Substitutions in a minibinder against an Acinetobacter SMI1/KNR4 family protein

Target, the SMI1/KNR4 family protein from Acinetobacter: MPFPLDEKFITAAEQQLGFTFPKKYKAKMQIENGGEFGISFSDEYEDGDDIEPWWLFSFQDTSDVKRTKRTMNHLIAENKTIREIEGFPENSIAIAYNHTGDYLLMRAEESLQLSEEIYLRRHEYSDFISLAANSIEDFLAQ

Starting binder: MTFEELVKVGEKHGYVTEANEGTEIILKYSEDPNQESYLIVLHEKYVRLVYSEGSFLFKTLEQLDEILQDLKEENQ

However plausible they appear, all structures and binding effects described here were computed, and none was measured.

(1) The first variant had aspartate in place of binder Lys59, in a loop, and lysine in place of Asp70, in helix 2. Neither original residue had assignable contacts, since the starting binder could not be placed reliably on the target. The variant was inferior by the score, and the starting design remained the incumbent. Placement was still uncertain, so no contact explained the decline.

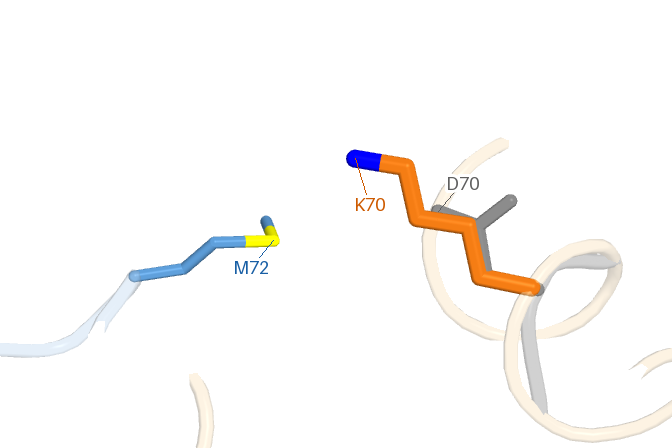
Lysine (orange) in place of binder Asp70 (gray) with target Met72 (blue), the old binder laid onto the new pose. Each close-up shows one of several predicted models, with close polar atoms joined by dashes; the text goes by what most predictions agree on, which may be fewer bonds.

(2) Leucine was put in place of binder Glu24, in strand 2, and tyrosine in place of the loop residue His43, whose contacts were likewise undefined. The pair was predicted to stabilize the complex greatly and was carried forward. A defined pose emerged: Leu24 packed against target Phe41 and His99, while Tyr43 lay on target His99, Thr100 and Gly101 and hydrogen-bonded to the backbone of Asn98. Both side chains probably suited this patch by burying nonpolar surface, although their shares were not separated.

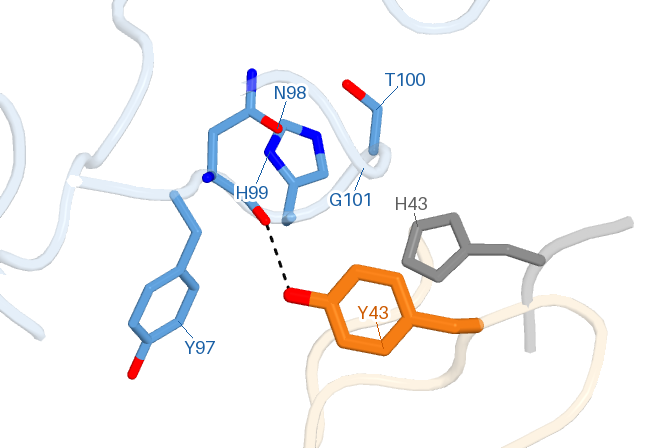
Tyrosine in place of binder His43, with target Tyr97 to Gly101.

(3) This variant had phenylalanine in place of binder Tyr29, histidine in place of Tyr43 and valine in place of Ser55. Tyr29, in strand 2, had no persistent contact; Tyr43 held the target's Asn98 to Gly101 segment; and Ser55, in strand 5, hydrogen-bonded to target Tyr97 and, through its backbone, to Asn73. By the score it was far inferior, and the binder could no longer be placed. Histidine's shorter reach and valine's lack of a hydroxyl were both plausible causes.

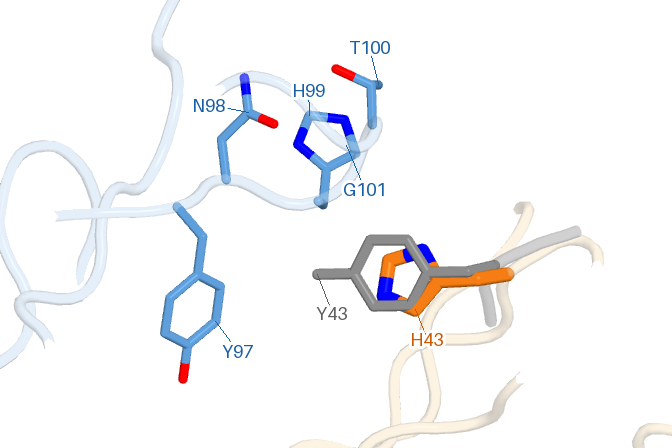
Histidine in place of binder Tyr43, with target Tyr97 to Gly101, the variant laid onto the earlier design's pose.

(4) Glycine was introduced in place of binder Tyr43, glutamate in place of Tyr46 and histidine in place of Leu71. Unlike the closely packed Tyr43, the loop residue Tyr46 only grazed target Tyr103, and Leu71, in helix 2, only grazed target Arg70. The combination was predicted to destabilize the complex. His71 packed on target Arg70, but Gly43 made no lasting contact and Glu46 sat near target Glu78. The missing ring and the repulsion between carboxylates probably outweighed the gains.

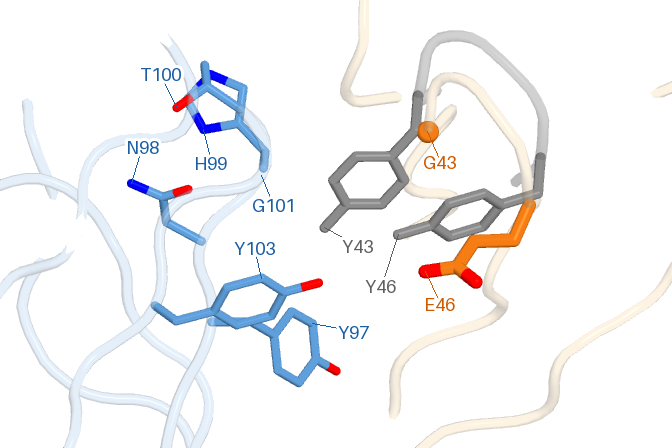
Glycine and glutamate in place of binder Tyr43 and Tyr46, with target Tyr97 to Gly101 and Tyr103.

(5) Isoleucine in place of binder Val50 was combined with arginine in place of Leu57. Val50, in strand 4, packed on target Trp55, and Leu57, in strand 5, brushed target Asn73 and Glu78. The variant scored as inferior. Ile50 stayed on target Trp55, while Arg57 formed a salt bridge with target Glu78 and a backbone hydrogen bond to Asn73. Elsewhere, binder Glu36 lost its salt bridge to target Arg70 and binder Ser52 left target Met1, losses that may have offset the new pairing.

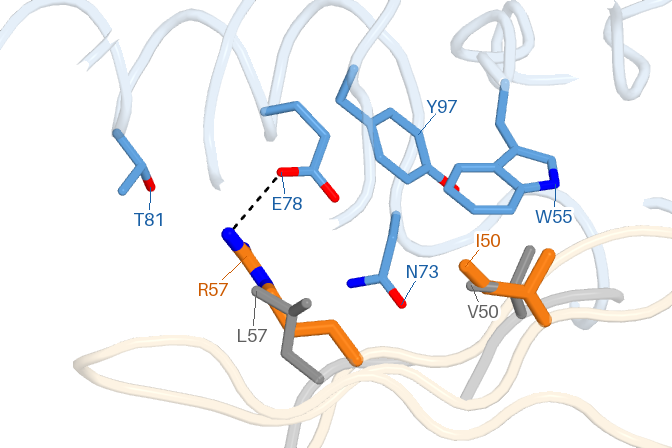
Arginine and isoleucine in place of binder Leu57 and Val50, with target Trp55, Asn73, Glu78, Thr81 and Tyr97.

(6) Arginine in place of binder Leu57, with its marginal contacts to target Asn73 and Glu78, was next paired with tyrosine in place of Gln35, a loop residue without a regular partner. Superior by the score, this variant became the incumbent. Arg57 formed a salt bridge with target Glu78, packed on Thr81 and hydrogen-bonded to Tyr103, whereas Tyr35 found no partner. A long cationic side chain appeared to suit this acidic site, but variant 5 showed that the benefit depended on context.

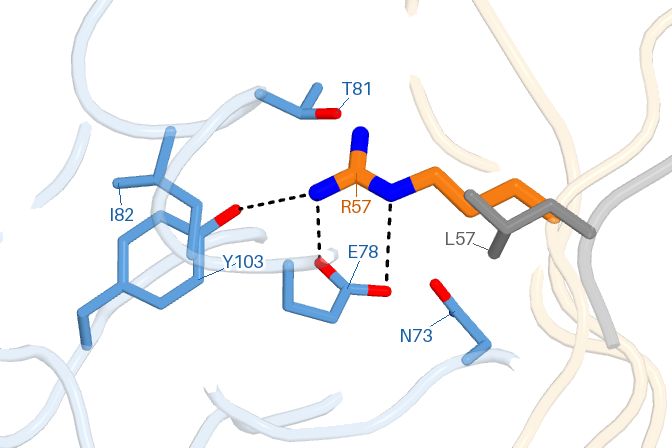
Arginine in place of binder Leu57, with target Asn73, Glu78, Thr81, Ile82 and Tyr103.

(7) Strand 4 of the binder received isoleucine in place of Val50, which rested on target Trp55, and phenylalanine in place of Tyr51, which packed on target Arg70 and hydrogen-bonded to its backbone. The score was essentially unchanged, and the incumbent was retained. Ile50 additionally reached target Tyr97, while Phe51 kept the packing but lacked the hydroxyl for the hydrogen bond. These effects, with several contacts exchanged elsewhere, may have cancelled.

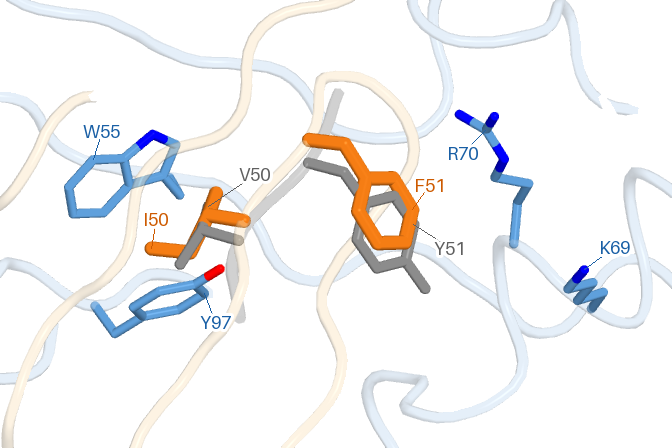
Isoleucine and phenylalanine in place of binder Val50 and Tyr51, with target Trp55, Lys69, Arg70 and Tyr97.

(8) Glutamate was placed at binder Tyr38, in strand 3, and lysine at Glu74, in helix 2. Tyr38 skimmed target Arg70; Glu74 formed a salt bridge with that arginine and packed against it, Lys66 and Lys69. A large destabilization of the complex was predicted. Glu38 made no consistent contact, Lys74 brought a positive charge up to target Arg70, and binder Glu36 lost its salt bridge there. Repulsion from this basic patch was the likeliest explanation.

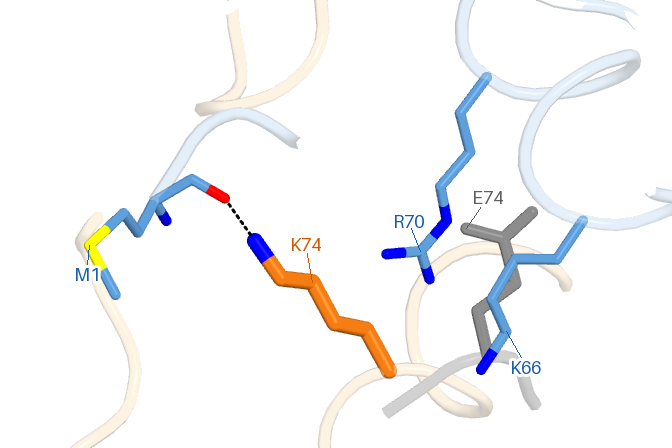
Lysine in place of binder Glu74, with target Met1, Lys66 and Arg70, the old binder laid onto the new pose.

(9) The variant carried methionine in place of binder Leu24, which packed on target His99, and aspartate in place of Glu73, a helix 2 residue with no sustained contact. It was level with the incumbent by the score and was not adopted. Met24 touched target Phe41 and Tyr45 as well as His99, and Asp73 remained unengaged. Either nonpolar side chain seemed adequate at position 24, the extra contacts bringing no evident return.

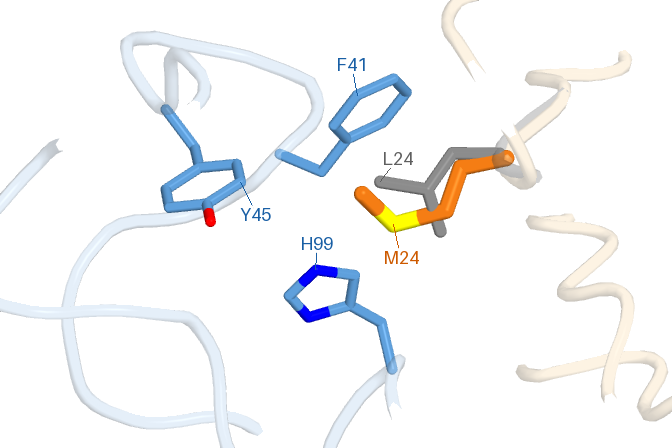
Methionine in place of binder Leu24, with target Phe41, Tyr45 and His99.

(10) Serine in place of binder Val41, in strand 3, accompanied lysine in place of Tyr43. Both original residues packed on target His99, and Tyr43 also engaged Asn98, Thr100 and Gly101. The result was markedly inferior by the score, with no dependable pose. A small polar group and a flexible charged chain were probably poor replacements for the nonpolar cover over this target loop.

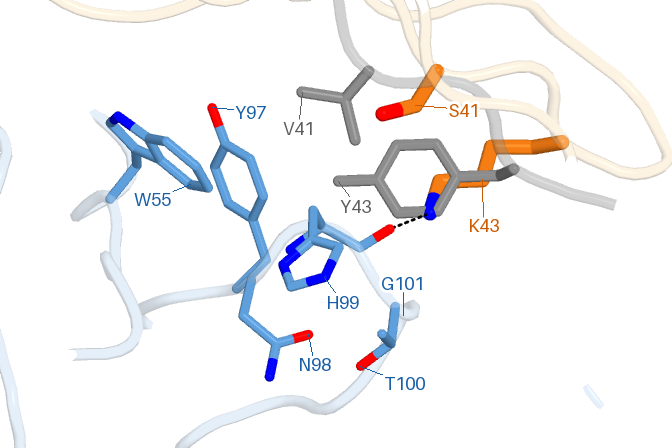
Lysine and serine in place of binder Tyr43 and Val41, with target Trp55 and Tyr97 to Gly101.

(11) Histidine was put in place of binder Tyr43, alanine in place of Val50 and leucine in place of Arg57. The original residues engaged, respectively, the target's Asn98 to Gly101 segment, its Trp55, and its Glu78, Thr81 and Tyr103. Together the substitutions were predicted to destabilize the complex severely, and the pose became indeterminate. With a smaller ring, less nonpolar bulk and a salt bridge removed at once, no single cause could be assigned.

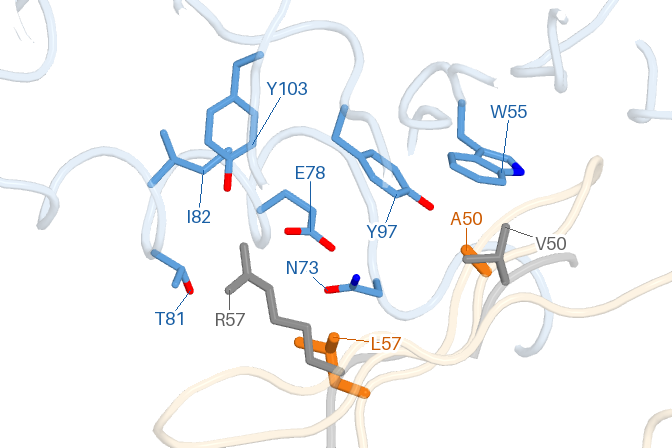
Leucine and alanine in place of binder Arg57 and Val50, with target Trp55, Asn73, Glu78, Thr81, Ile82, Tyr97 and Tyr103.

(12) This variant had proline in place of binder Gly22, isoleucine in place of Val50 and tyrosine in place of Lys59. Val50 packed on target Trp55, while the other two lay in loops without stable contacts. It proved far inferior by the score. The substituted positions kept the same contacts, but binder Glu36 and Tyr51 lost their polar links to target Arg70. Local contacts did not explain the result; proline may have strained a loop that relied on glycine's flexibility.

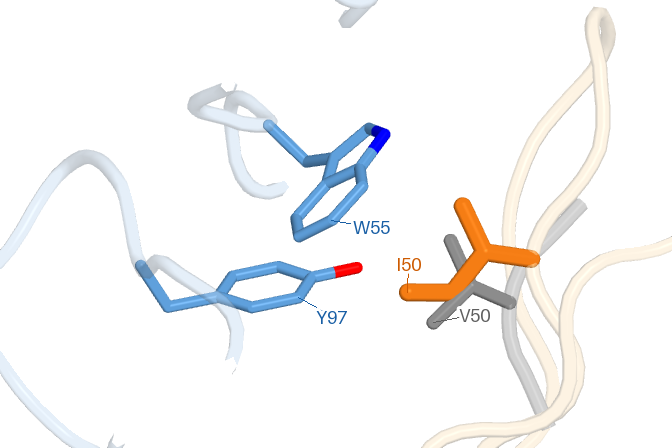
Isoleucine in place of binder Val50, with target Trp55 and Tyr97.

(13) Lysine in place of the binder's loop residue Glu53 was tested with glutamine in place of Glu74. Both glutamates formed salt bridges with target Arg70. Glu53 also packed on target Phe3 and made a backbone hydrogen bond to Ser58, while Glu74 lay against target Lys66 and Lys69. The complex was predicted to be strongly destabilized, and no credible placement remained. Removing two acidic partners of the arginine while adding a cation probably spoiled the charge complementarity.

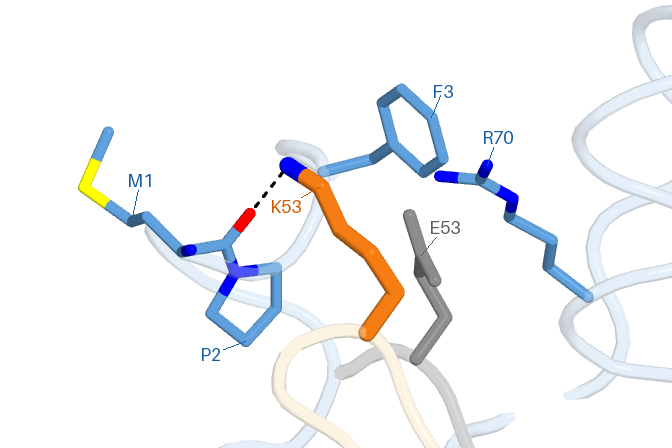
Lysine in place of binder Glu53, with target Met1, Pro2, Phe3 and Arg70.

(14) The binder received lysine in place of Arg48, in strand 4, and threonine in place of Gly54, in strand 5. Arg48 paired with target Glu78 and packed on Tyr97; Gly54 lightly touched target Arg70 and Tyr97. By the score the variant was greatly inferior, and its position on the target was unresolved. Lysine kept the charge but lacked arginine's flat guanidinium group, and threonine added bulk close to the target. Either could have been responsible.

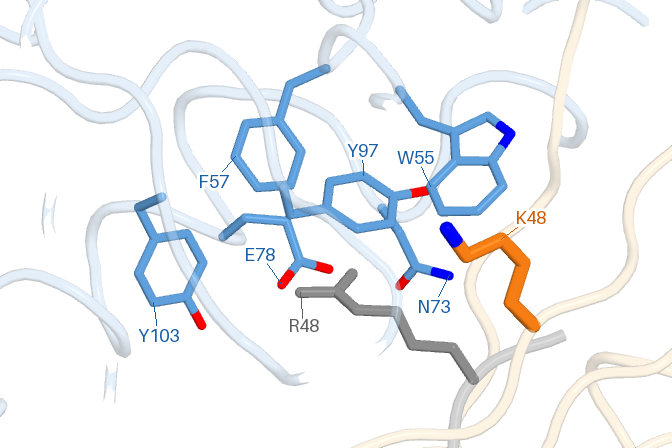
Lysine in place of binder Arg48, with target Trp55, Phe57, Asn73, Glu78, Tyr97 and Tyr103.

(15) Phenylalanine was introduced in place of binder Leu39, histidine in place of Ser52 and asparagine in place of Arg57. Leu39, in strand 3, packed on target Trp55, the loop residue Ser52 on target Met1, and Arg57 was salt-bridged to target Glu78. The set was predicted to destabilize the complex. Phe39 touched target Trp55 and Glu36, His52 stayed on target Met1, and Asn57 hydrogen-bonded to target Asn73 and Glu78. Neutral hydrogen bonds may not have repaid the lost ion pair, and binder Ser55 also released target Tyr97.

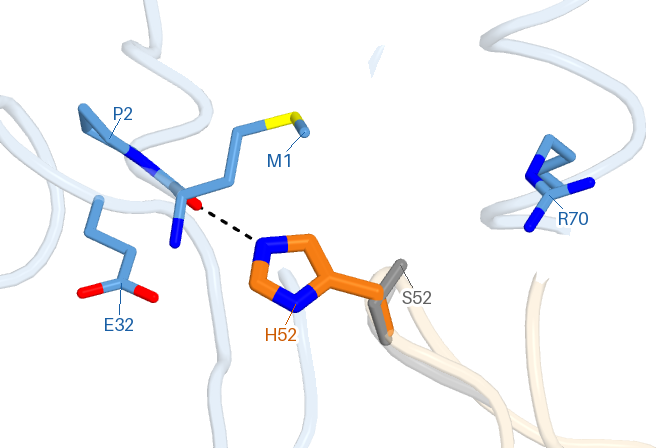
Histidine in place of binder Ser52, with target Met1, Pro2, Glu32 and Arg70.

(16) Leucine in place of binder Tyr43, which covered the target's Asn98 to Gly101 segment, was combined with lysine in place of Arg48, the partner of target Glu78 and Tyr97. The score showed this variant to be far inferior, and the binder lost its defined pose. Leucine offered neither ring nor hydroxyl. Lys48 had also been present in variant 14, suggesting, without isolating the effect, that charge alone was insufficient there.

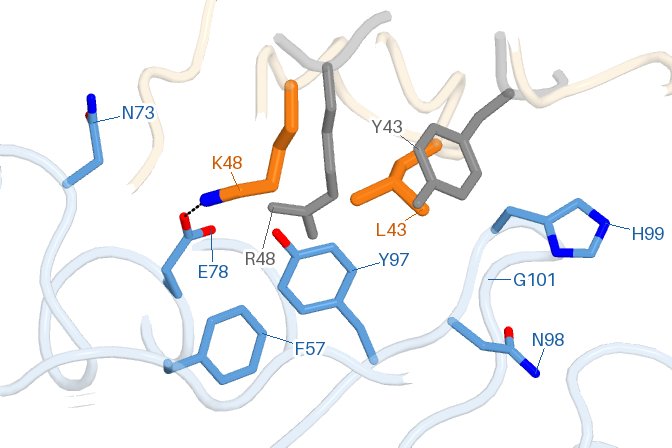
Leucine and lysine in place of binder Tyr43 and Arg48, with target Phe57, Asn73, Glu78, Tyr97, Asn98, His99 and Gly101.

(17) The variant had phenylalanine in place of binder Tyr46, isoleucine in place of Val50 and glutamine in place of Glu74. Tyr46 grazed target Tyr103, Val50 packed on target Trp55, and Glu74 met target Lys66, Lys69 and Arg70, the last through a salt bridge. It was predicted to stabilize the complex and became the incumbent. Phe46 still grazed target Tyr103, Ile50 spanned target Trp55 and Tyr97, and Gln74 touched only target Lys69. Fuller packing may have helped, although Ile50 had brought no gain in earlier combinations. The salt bridge from position 74 appeared dispensable, which pointed to Lys53 as the main liability in variant 13.

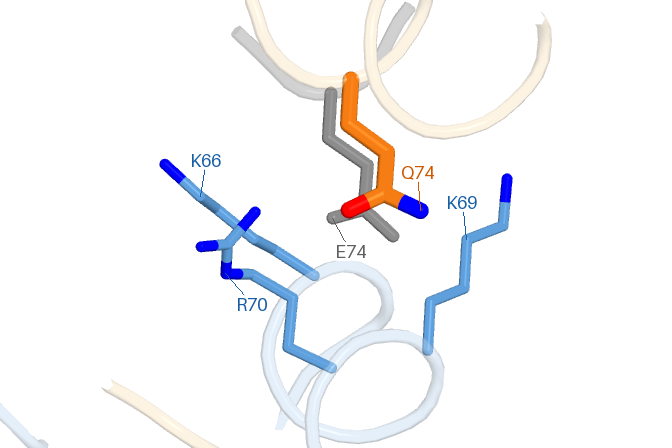
Glutamine in place of binder Glu74, with target Lys66, Lys69 and Arg70.

(18) Phenylalanine was put in place of binder Ile50, which packed on target Trp55 and Tyr97, and glutamate in place of Gln74, which touched target Lys69. The variant was far inferior by the score. Glu74 regained its salt bridge to target Arg70 and Phe50 extended to target His99, but the pose shifted. Binder Leu39 left target Trp55, binder Tyr43 lost its bond to target Asn98, and binder Glu36 parted from target Arg70. Since earlier incumbents had tolerated Glu74, the bulky ring was the more probable cause.

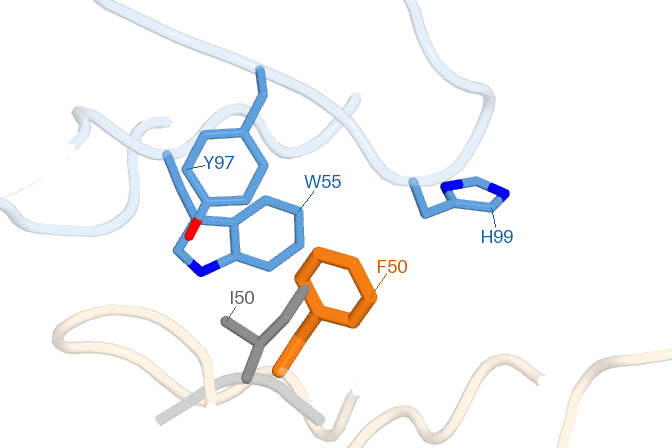
Phenylalanine in place of binder Ile50, with target Trp55, Tyr97 and His99.

Variant 17 was the best design overall, far superior by the score to the starting binder and with a confidently predicted interface. It carried Leu24, Tyr35, Tyr43, Phe46, Ile50, Arg57 and Gln74.

Final binder: MTFEELVKVGEKHGYVTEANEGTLIILKYSEDPNYESYLIVLYEKFVRLIYSEGSFRFKTLEQLDEILQDLKEQNQ

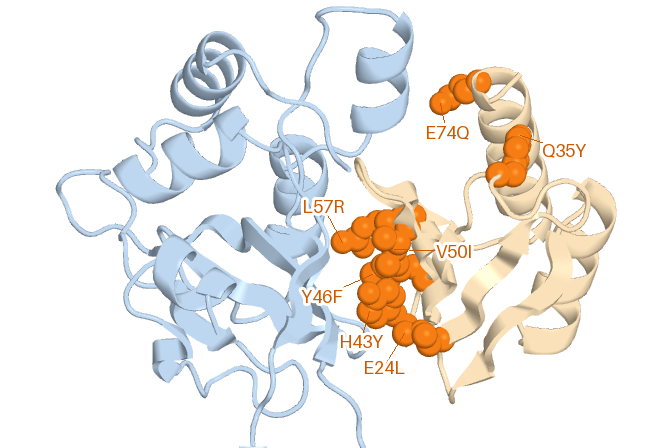
The whole final complex, with the target pale blue, the binder pale orange and side chains that differ from the start as orange spheres.

The predictions favored a binder that covered the target's Asn98 to Gly101 loop with tyrosine at position 43, supported by nonpolar residues at 24 and 41 against target His99. They also favored medium-sized aliphatic side chains at binder positions 39 and 50 over target Trp55, and arginines at 48 and 57 facing target Glu78. Target Arg70 was best met by binder Glu36, Glu53 and Tyr51, with neutral glutamine acceptable at 74, while binder Ser55 supplied hydrogen bonds to target Asn73 and Tyr97.

Although no substitution was tested alone, the predictions argued against replacing binder Tyr43 or Arg48, and against phenylalanine at 50, proline at 22 or threonine at 54. They likewise disfavored lysine at binder positions 53 or 74, near target Arg70, and glutamate at 46, near target Glu78.